Scientist: How does a nanobody hold on to a surface where acidic and basic side chains mingle with small hydrophobic patches and exposed backbone? That is the problem at this site on elongation factor Ts from the Patescibacteria group.

The target, possibly a single domain of the protein, is: MEKALNQGVVESYIHSNRKVGVLLELRCETDFVARTDEFKTLAHELCLQVAALNPKKSELMGQPWIKDAAKTIKDLITEYAEKLGENIVVKRFIRYEL

The starting nanobody is: QVQLVESGGGVVQPGRSLRLSCAASGSISNILTMGWYRQAPGKQRELVASIRVRRNITNYADSVKGRFTISRDNSKNTMYLQMNSLKPEDTAVYYCYAKLLILFEWEPGKRYDYWGQGTQVTVSS

Co-folded model of the target and the binder:
Amino acid sequence: MEKALNQGVVESYIHSNRKVGVLLELRCETDFVARTDEFKTLAHELCLQVAALNPKKSELMGQPWIKDAAKTIKDLITEYAEKLGENIVVKRFIRYEL
Amino acid sequence: QVQLVESGGGVVQPGRSLRLSCAASGSISNILTMGWYRQAPGKQRELVASIRVRRNITNYADSVKGRFTISRDNSKNTMYLQMNSLKPEDTAVYYCYAKLLILFEWEPGKRYDYWGQGTQVTVSS
Repeated sequence: MEKALNQGVVESYIHSNRKVGVLLELRCETDFVARTDEFKTLAHELCLQVAALNPKKSELMGQPWIKDAAKTIKDLITEYAEKLGENIVVKRFIRYEL
Repeated sequence: QVQLVESGGGVVQPGRSLRLSCAASGSISNILTMGWYRQAPGKQRELVASIRVRRNITNYADSVKGRFTISRDNSKNTMYLQMNSLKPEDTAVYYCYAKLLILFEWEPGKRYDYWGQGTQVTVSS
């Protein structure tokens, strides 16, 4: 029986101008990892990325990270997965803009 | 596909040592973690030791800390478990385990974990 990526968080971000909002579902394997500060930090960074650059779902993984353009979002997620020892996926997100 | 082959099991007296090996082959370029689990008759399979391959970070069950050491030989794609000061309660089938990194969008049902067939370790006088 394969263990699905059924744990994670829903993270939100409202930009300070209150005209951009993001909800993002980040998944991992165990509740233990989902509760770590590292996992929550990643979820927040991904929300910031989506808010800033408005990617389509298919575009997110290939975008340069807004805080260090030498890394793609794929690279960032990979670093966290290696550090935490679990696979991490972005399940879905939505961005609103006024 | 990943293939995992364990070796090094056997019968030993209490207090002795064994070294288990796990050779990995196939599509192994993106292994995230490897580890050892064990299962005694009538008990649930339990984690013994694991290693996060790229970070070289190890983790051990409390029952084996200080006695067992997990390591890897990067050049041979082989993981080892050095088991010192063996006790009768270490008697079990030991399984090699590997988990792959999911590099792209995950599909439900996609397999990312693999198990070896197991090797018997028996500690008795």

Colleague: Its CDR loops have to pair charges, satisfy polar groups and cover nonpolar surface all at once. Every structure and outcome here is computed by a model, not measured. Numbering runs sequentially along each chain, with no antibody scheme.

Scientist: The first trial is K99N, in the binder's CDR3. What happens?

Colleague: It scores below the starting design. K99 packs against the target's E29, forms a salt bridge with it and hydrogen-bonds to the backbone of G85. Asparagine is neutral and shorter, so it probably cannot do both jobs. The variant has no reliable pose.

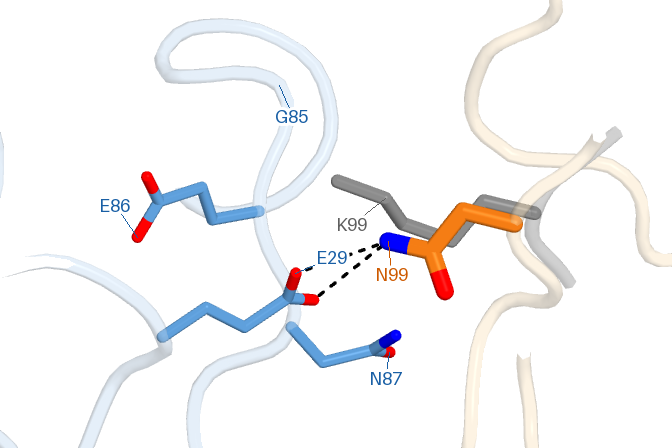
K99N near target E29, G85, E86 and N87, with the old side chain gray, the new one orange and target residues blue. Here and below, any dashes link polar atoms that lie close in one sampled model; the discussion ignores those that don't recur across predictions.

Scientist: What about K99S?

Colleague: Predicted affinity falls sharply, again without a trustworthy pose. Serine also lacks lysine's charge and reach, which suggests that polarity alone is not enough beside the target's E29. K99 stays.

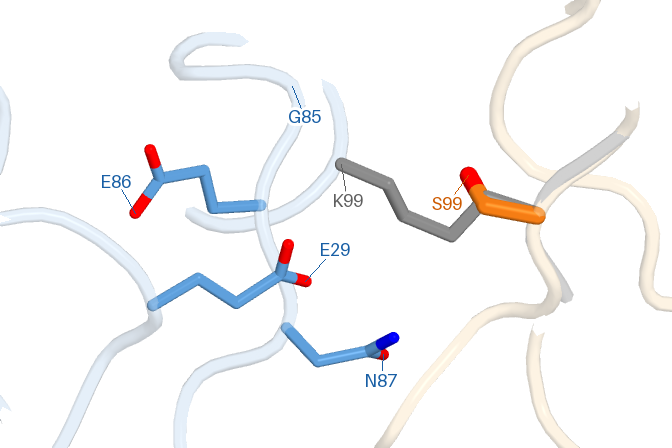
K99S laid onto the earlier pose, near target E29, G85, E86 and N87.

Scientist: How does L32N in CDR1 fare?

Colleague: It scores far below the start. L32 rests on the target's E82, G85 and E86, where a helix gives way to a loop. Even glutamates offer nonpolar carbons to pack against, and a polar amide may cover them poorly, though the model cannot place this variant with confidence.

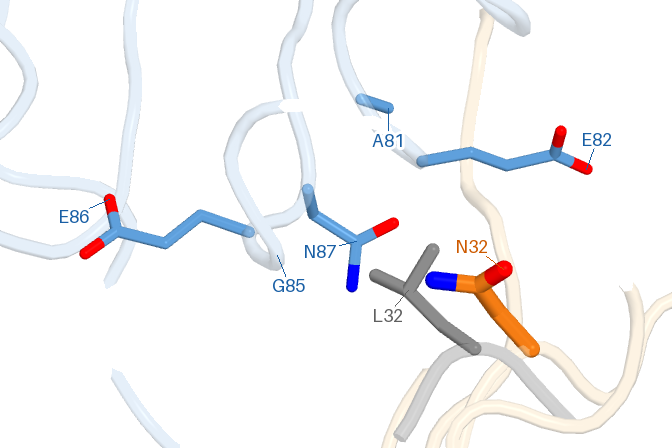
L32N near target A81, E82, G85, E86 and N87.

Scientist: And V53G+F104Y, in CDR2 and CDR3?

Colleague: The pair is predicted to be beneficial and becomes the running best. V53 has no steady contact, while G53 brushes the target's E82. F104 only grazes the target's K74, whereas Y104 packs on M61, a flexible sulfur-containing partner that suits an aromatic ring.

Elsewhere, binder L32 gains packing on A81, R52 a hydrogen bond to the E82 backbone and E105 a salt bridge with K91, while R55 stops packing on E82. Glycine may let CDR2 settle differently, but neither edit can claim the credit alone.

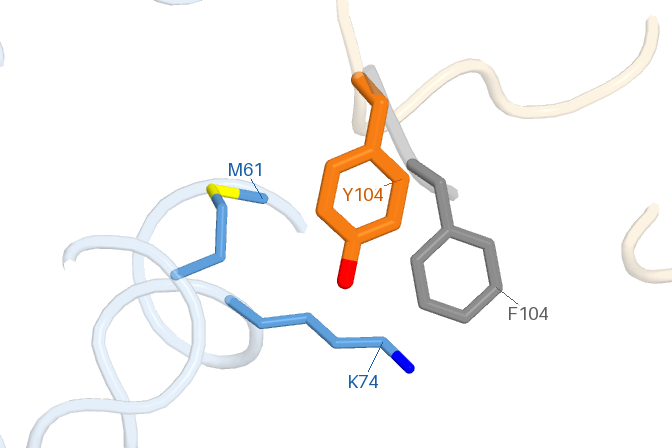
F104Y near target M61 and K74.

Scientist: On that background, what does L32F+I57M do?

Colleague: It is expected to hurt badly. L32 now packs on the target's A81, E82, E86 and N87, while I57 in CDR2 only skims E82. A rigid ring might not fit leucine's space, but with paired edits and an uncertain pose, the cause stays open.

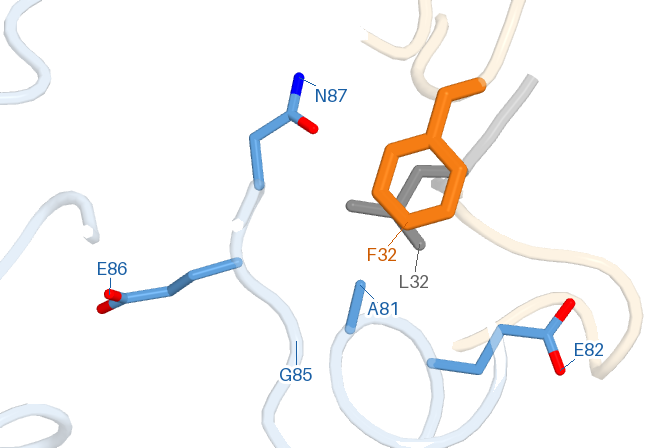
L32F near target A81, E82, G85, E86 and N87.

Scientist: What comes of G53D+L103P?

Colleague: A steep fall in predicted affinity, with no dependable pose. Aspartate would put negative charge near the target's E82. Proline would constrain the CDR3 backbone and remove the leucine that packs on the target's K74. Either or both could be responsible.

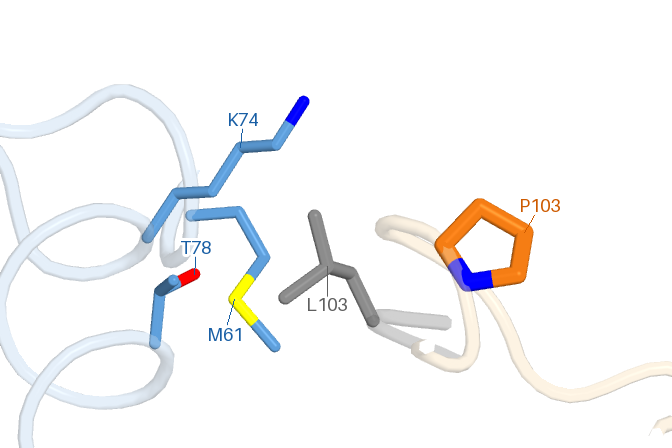
L103P near target M61, K74 and T78.

Scientist: Where does L32D land?

Colleague: Far below the running best. The model finds no settled arrangement, but a carboxylate between the target's E82 and E86 would plausibly be repelled, besides giving up leucine's nonpolar packing.

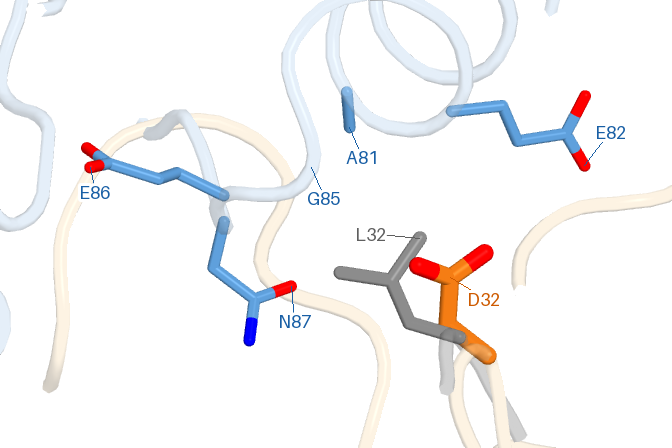
L32D laid onto the earlier pose, near target A81, E82, G85, E86 and N87.

Scientist: How about L100T in CDR3?

Colleague: It is predicted to be strongly deleterious, and the pose is unreliable. L100 hydrogen-bonds to the target's N87 through its backbone, which threonine could also do, so the contacts don't explain this. Perhaps the leucine side chain supports the shape of the loop.

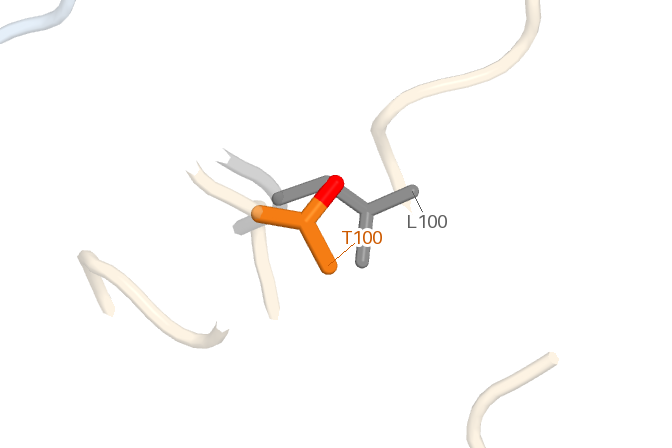
L100T, with no target residue close enough to be drawn.

Scientist: And its neighbour, with L101E?

Colleague: Predicted affinity drops heavily. L101 makes only glancing contact with the target's T78, A81 and N87. Glutamate might be partly shielded from water there with no positive partner, though the variant gives no firm pose to check.

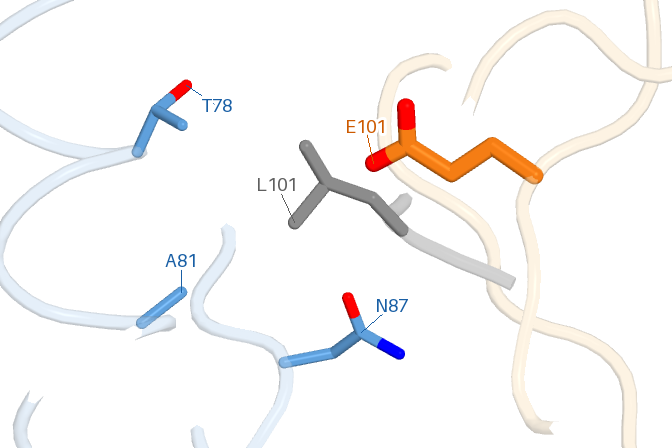
L101E laid onto the earlier pose, near target T78, A81 and N87.

Scientist: What does Y112W do, farther along CDR3?

Colleague: It is expected to help, and it joins the running best. Y112 at this stage packs on the target's M1, while W112 spreads across K3, A4, L5 and E29. The broader indole ring probably covers this mix of small hydrophobic residues and side-chain stems better. The gain comes despite binder E105 losing a salt bridge with the target's K57.

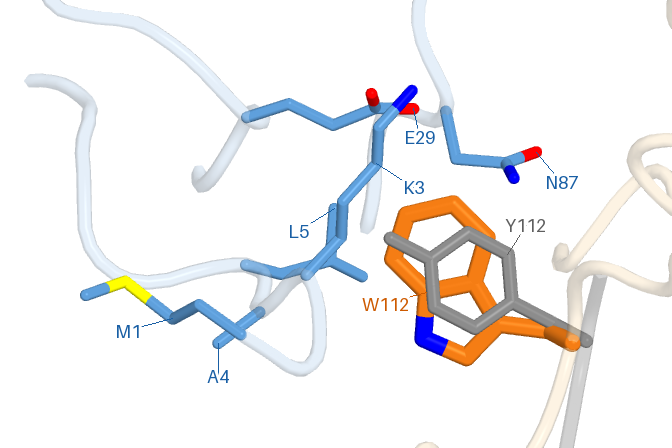
Y112W near target M1, K3, A4, L5, E29 and N87.

Scientist: What is the result of Y104F+W112Y?

Colleague: It scores far below the running best, with no credible pose. Both positions return to their starting residues, giving up the tyrosine on the target's M61 and the tryptophan on K3, A4, L5 and E29. That fits the earlier preference for W112, but the share due to position 104 cannot be separated.

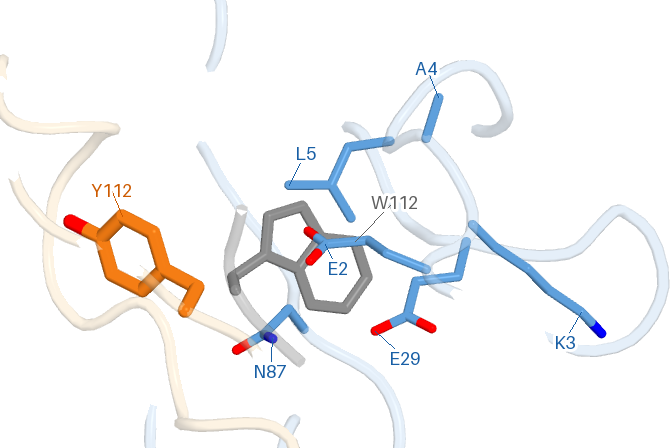
W112Y near target E2, K3, A4, L5, E29 and N87.

Scientist: How does L32K compare?

Colleague: It is expected to hurt greatly. Lysine might seem a match for the target's E82 and E86, yet no convincing pose emerges. Since neutral polar, negative and positive replacements all score far lower, I infer that this spot calls for leucine's nonpolar shape more than for charge pairing.

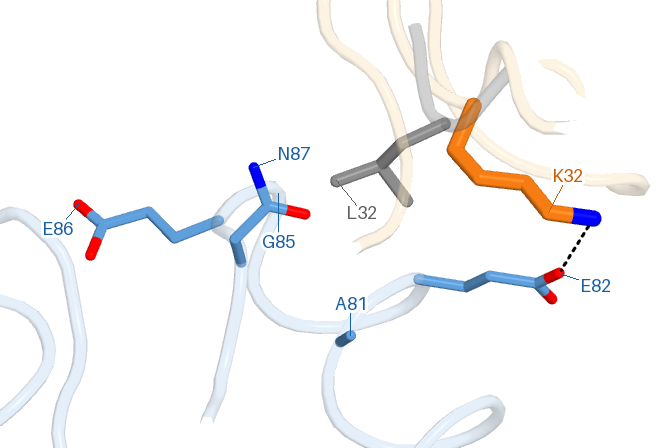
L32K near target A81, E82, G85, E86 and N87.

Scientist: And P108I in CDR3?

Colleague: Predicted affinity rises, so I108 is carried forward. P108 makes no lasting contact, but isoleucine packs on the target's L5 and on V89 in a strand. Binder E105 also gains packing on K91. A branched hydrocarbon suits that hydrophobic patch, and removing proline may free the loop to reach it.

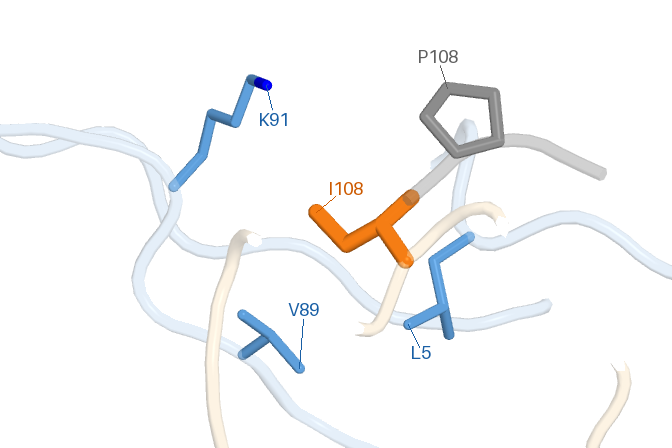
P108I near target L5, V89 and K91, with the old binder laid onto the new pose.

Scientist: What happens with Y97I+L101F?

Colleague: The pair scores below the running best. Y97, at the base of CDR3, grazes the target's K3, and I97 has no steady contact. F101 turns leucine's light touch into packing on the target's T78, A81 and E82, and binder I102 gains L5. However, binder R54 stops packing on E82, and L103 loses M61 and K74. The ring may displace its neighbours, although Y97I could also be the cause.

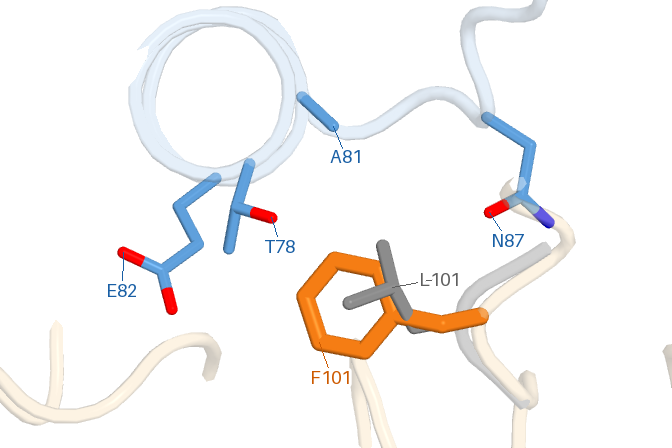
L101F near target T78, A81, E82 and N87.

Scientist: What about I102F?

Colleague: It is predicted to be deleterious. I102 hydrogen-bonds through its backbone to the target's N87 and packs on N87 and V89. F102 keeps the hydrogen bond but loses the packing, so a compact branched side chain seems to fit better than a flat ring.

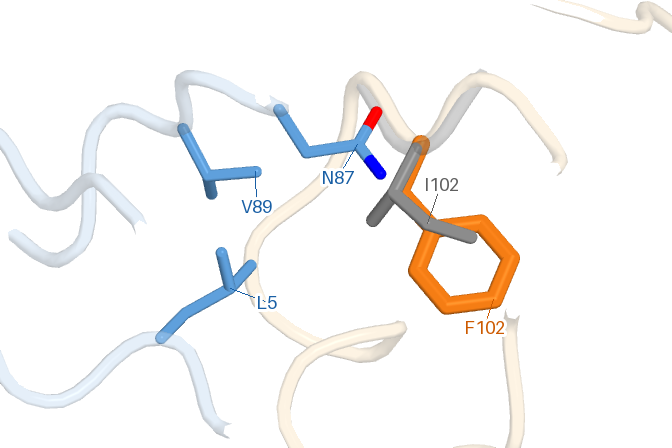
I102F near target L5, N87 and V89.

Scientist: And Y104V?

Colleague: Predicted affinity falls. Y104 packs on the target's M61, whereas V104 only brushes V89, and binder R54 loses its packing on E82. Valine is probably too short to reach the methionine.

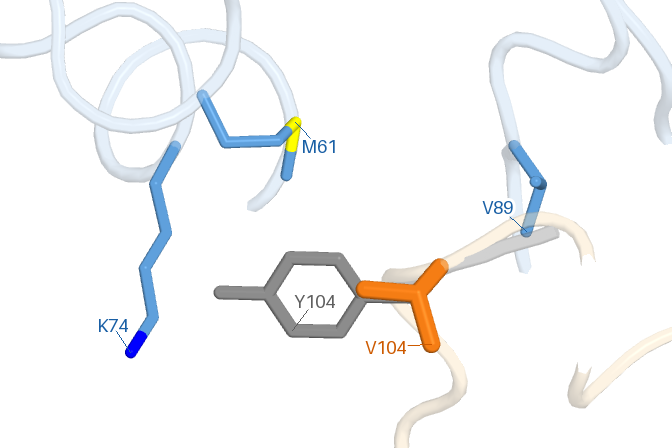
Y104V near target M61, K74 and V89.

Scientist: Which design comes out best overall?

Colleague: The one carrying V53G+F104Y+P108I+Y112W. It scores far above the start and has a confidently predicted interface, though whether it really binds is unknown.

Its sequence is: QVQLVESGGGVVQPGRSLRLSCAASGSISNILTMGWYRQAPGKQRELVASIRGRRNITNYADSVKGRFTISRDNSKNTMYLQMNSLKPEDTAVYYCYAKLLILYEWEIGKRWDYWGQGTQVTVSS

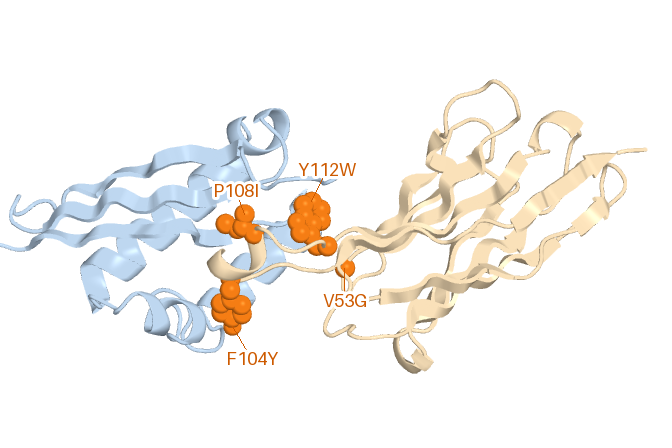
The final complex, with the target pale blue, the binder pale orange and side chains that differ from the start as orange spheres.

Scientist: So what does this target want from a binder?

Colleague: The predictions favor polar anchors surrounded by well-fitted nonpolar packing. Binder K99 supplies a long, positive side chain for the target's E29 and the G85 backbone. R54 forms a salt bridge with E82 and R52 hydrogen-bonds to the backbone of E82 and K83, though neither arginine is varied in these trials. The backbones of binder L100 and I102 hydrogen-bond to N87.

For packing, the predictions favor leucine at binder position 32 against A81, E82 and E86, isoleucine at 102 against N87 and V89, and isoleucine at 108 against L5 and V89. Aromatic side chains suit position 104, with tyrosine beside L103 on the target's M61, and position 112, with tryptophan across K3, A4, L5 and E29.

They argue against short neutral residues at 99, polar or charged ones at 32, threonine at 100, glutamate at 101, phenylalanine at 102 and valine at 104. Added bulk is favored where it covers more of the target while leaving the neighbouring packing intact.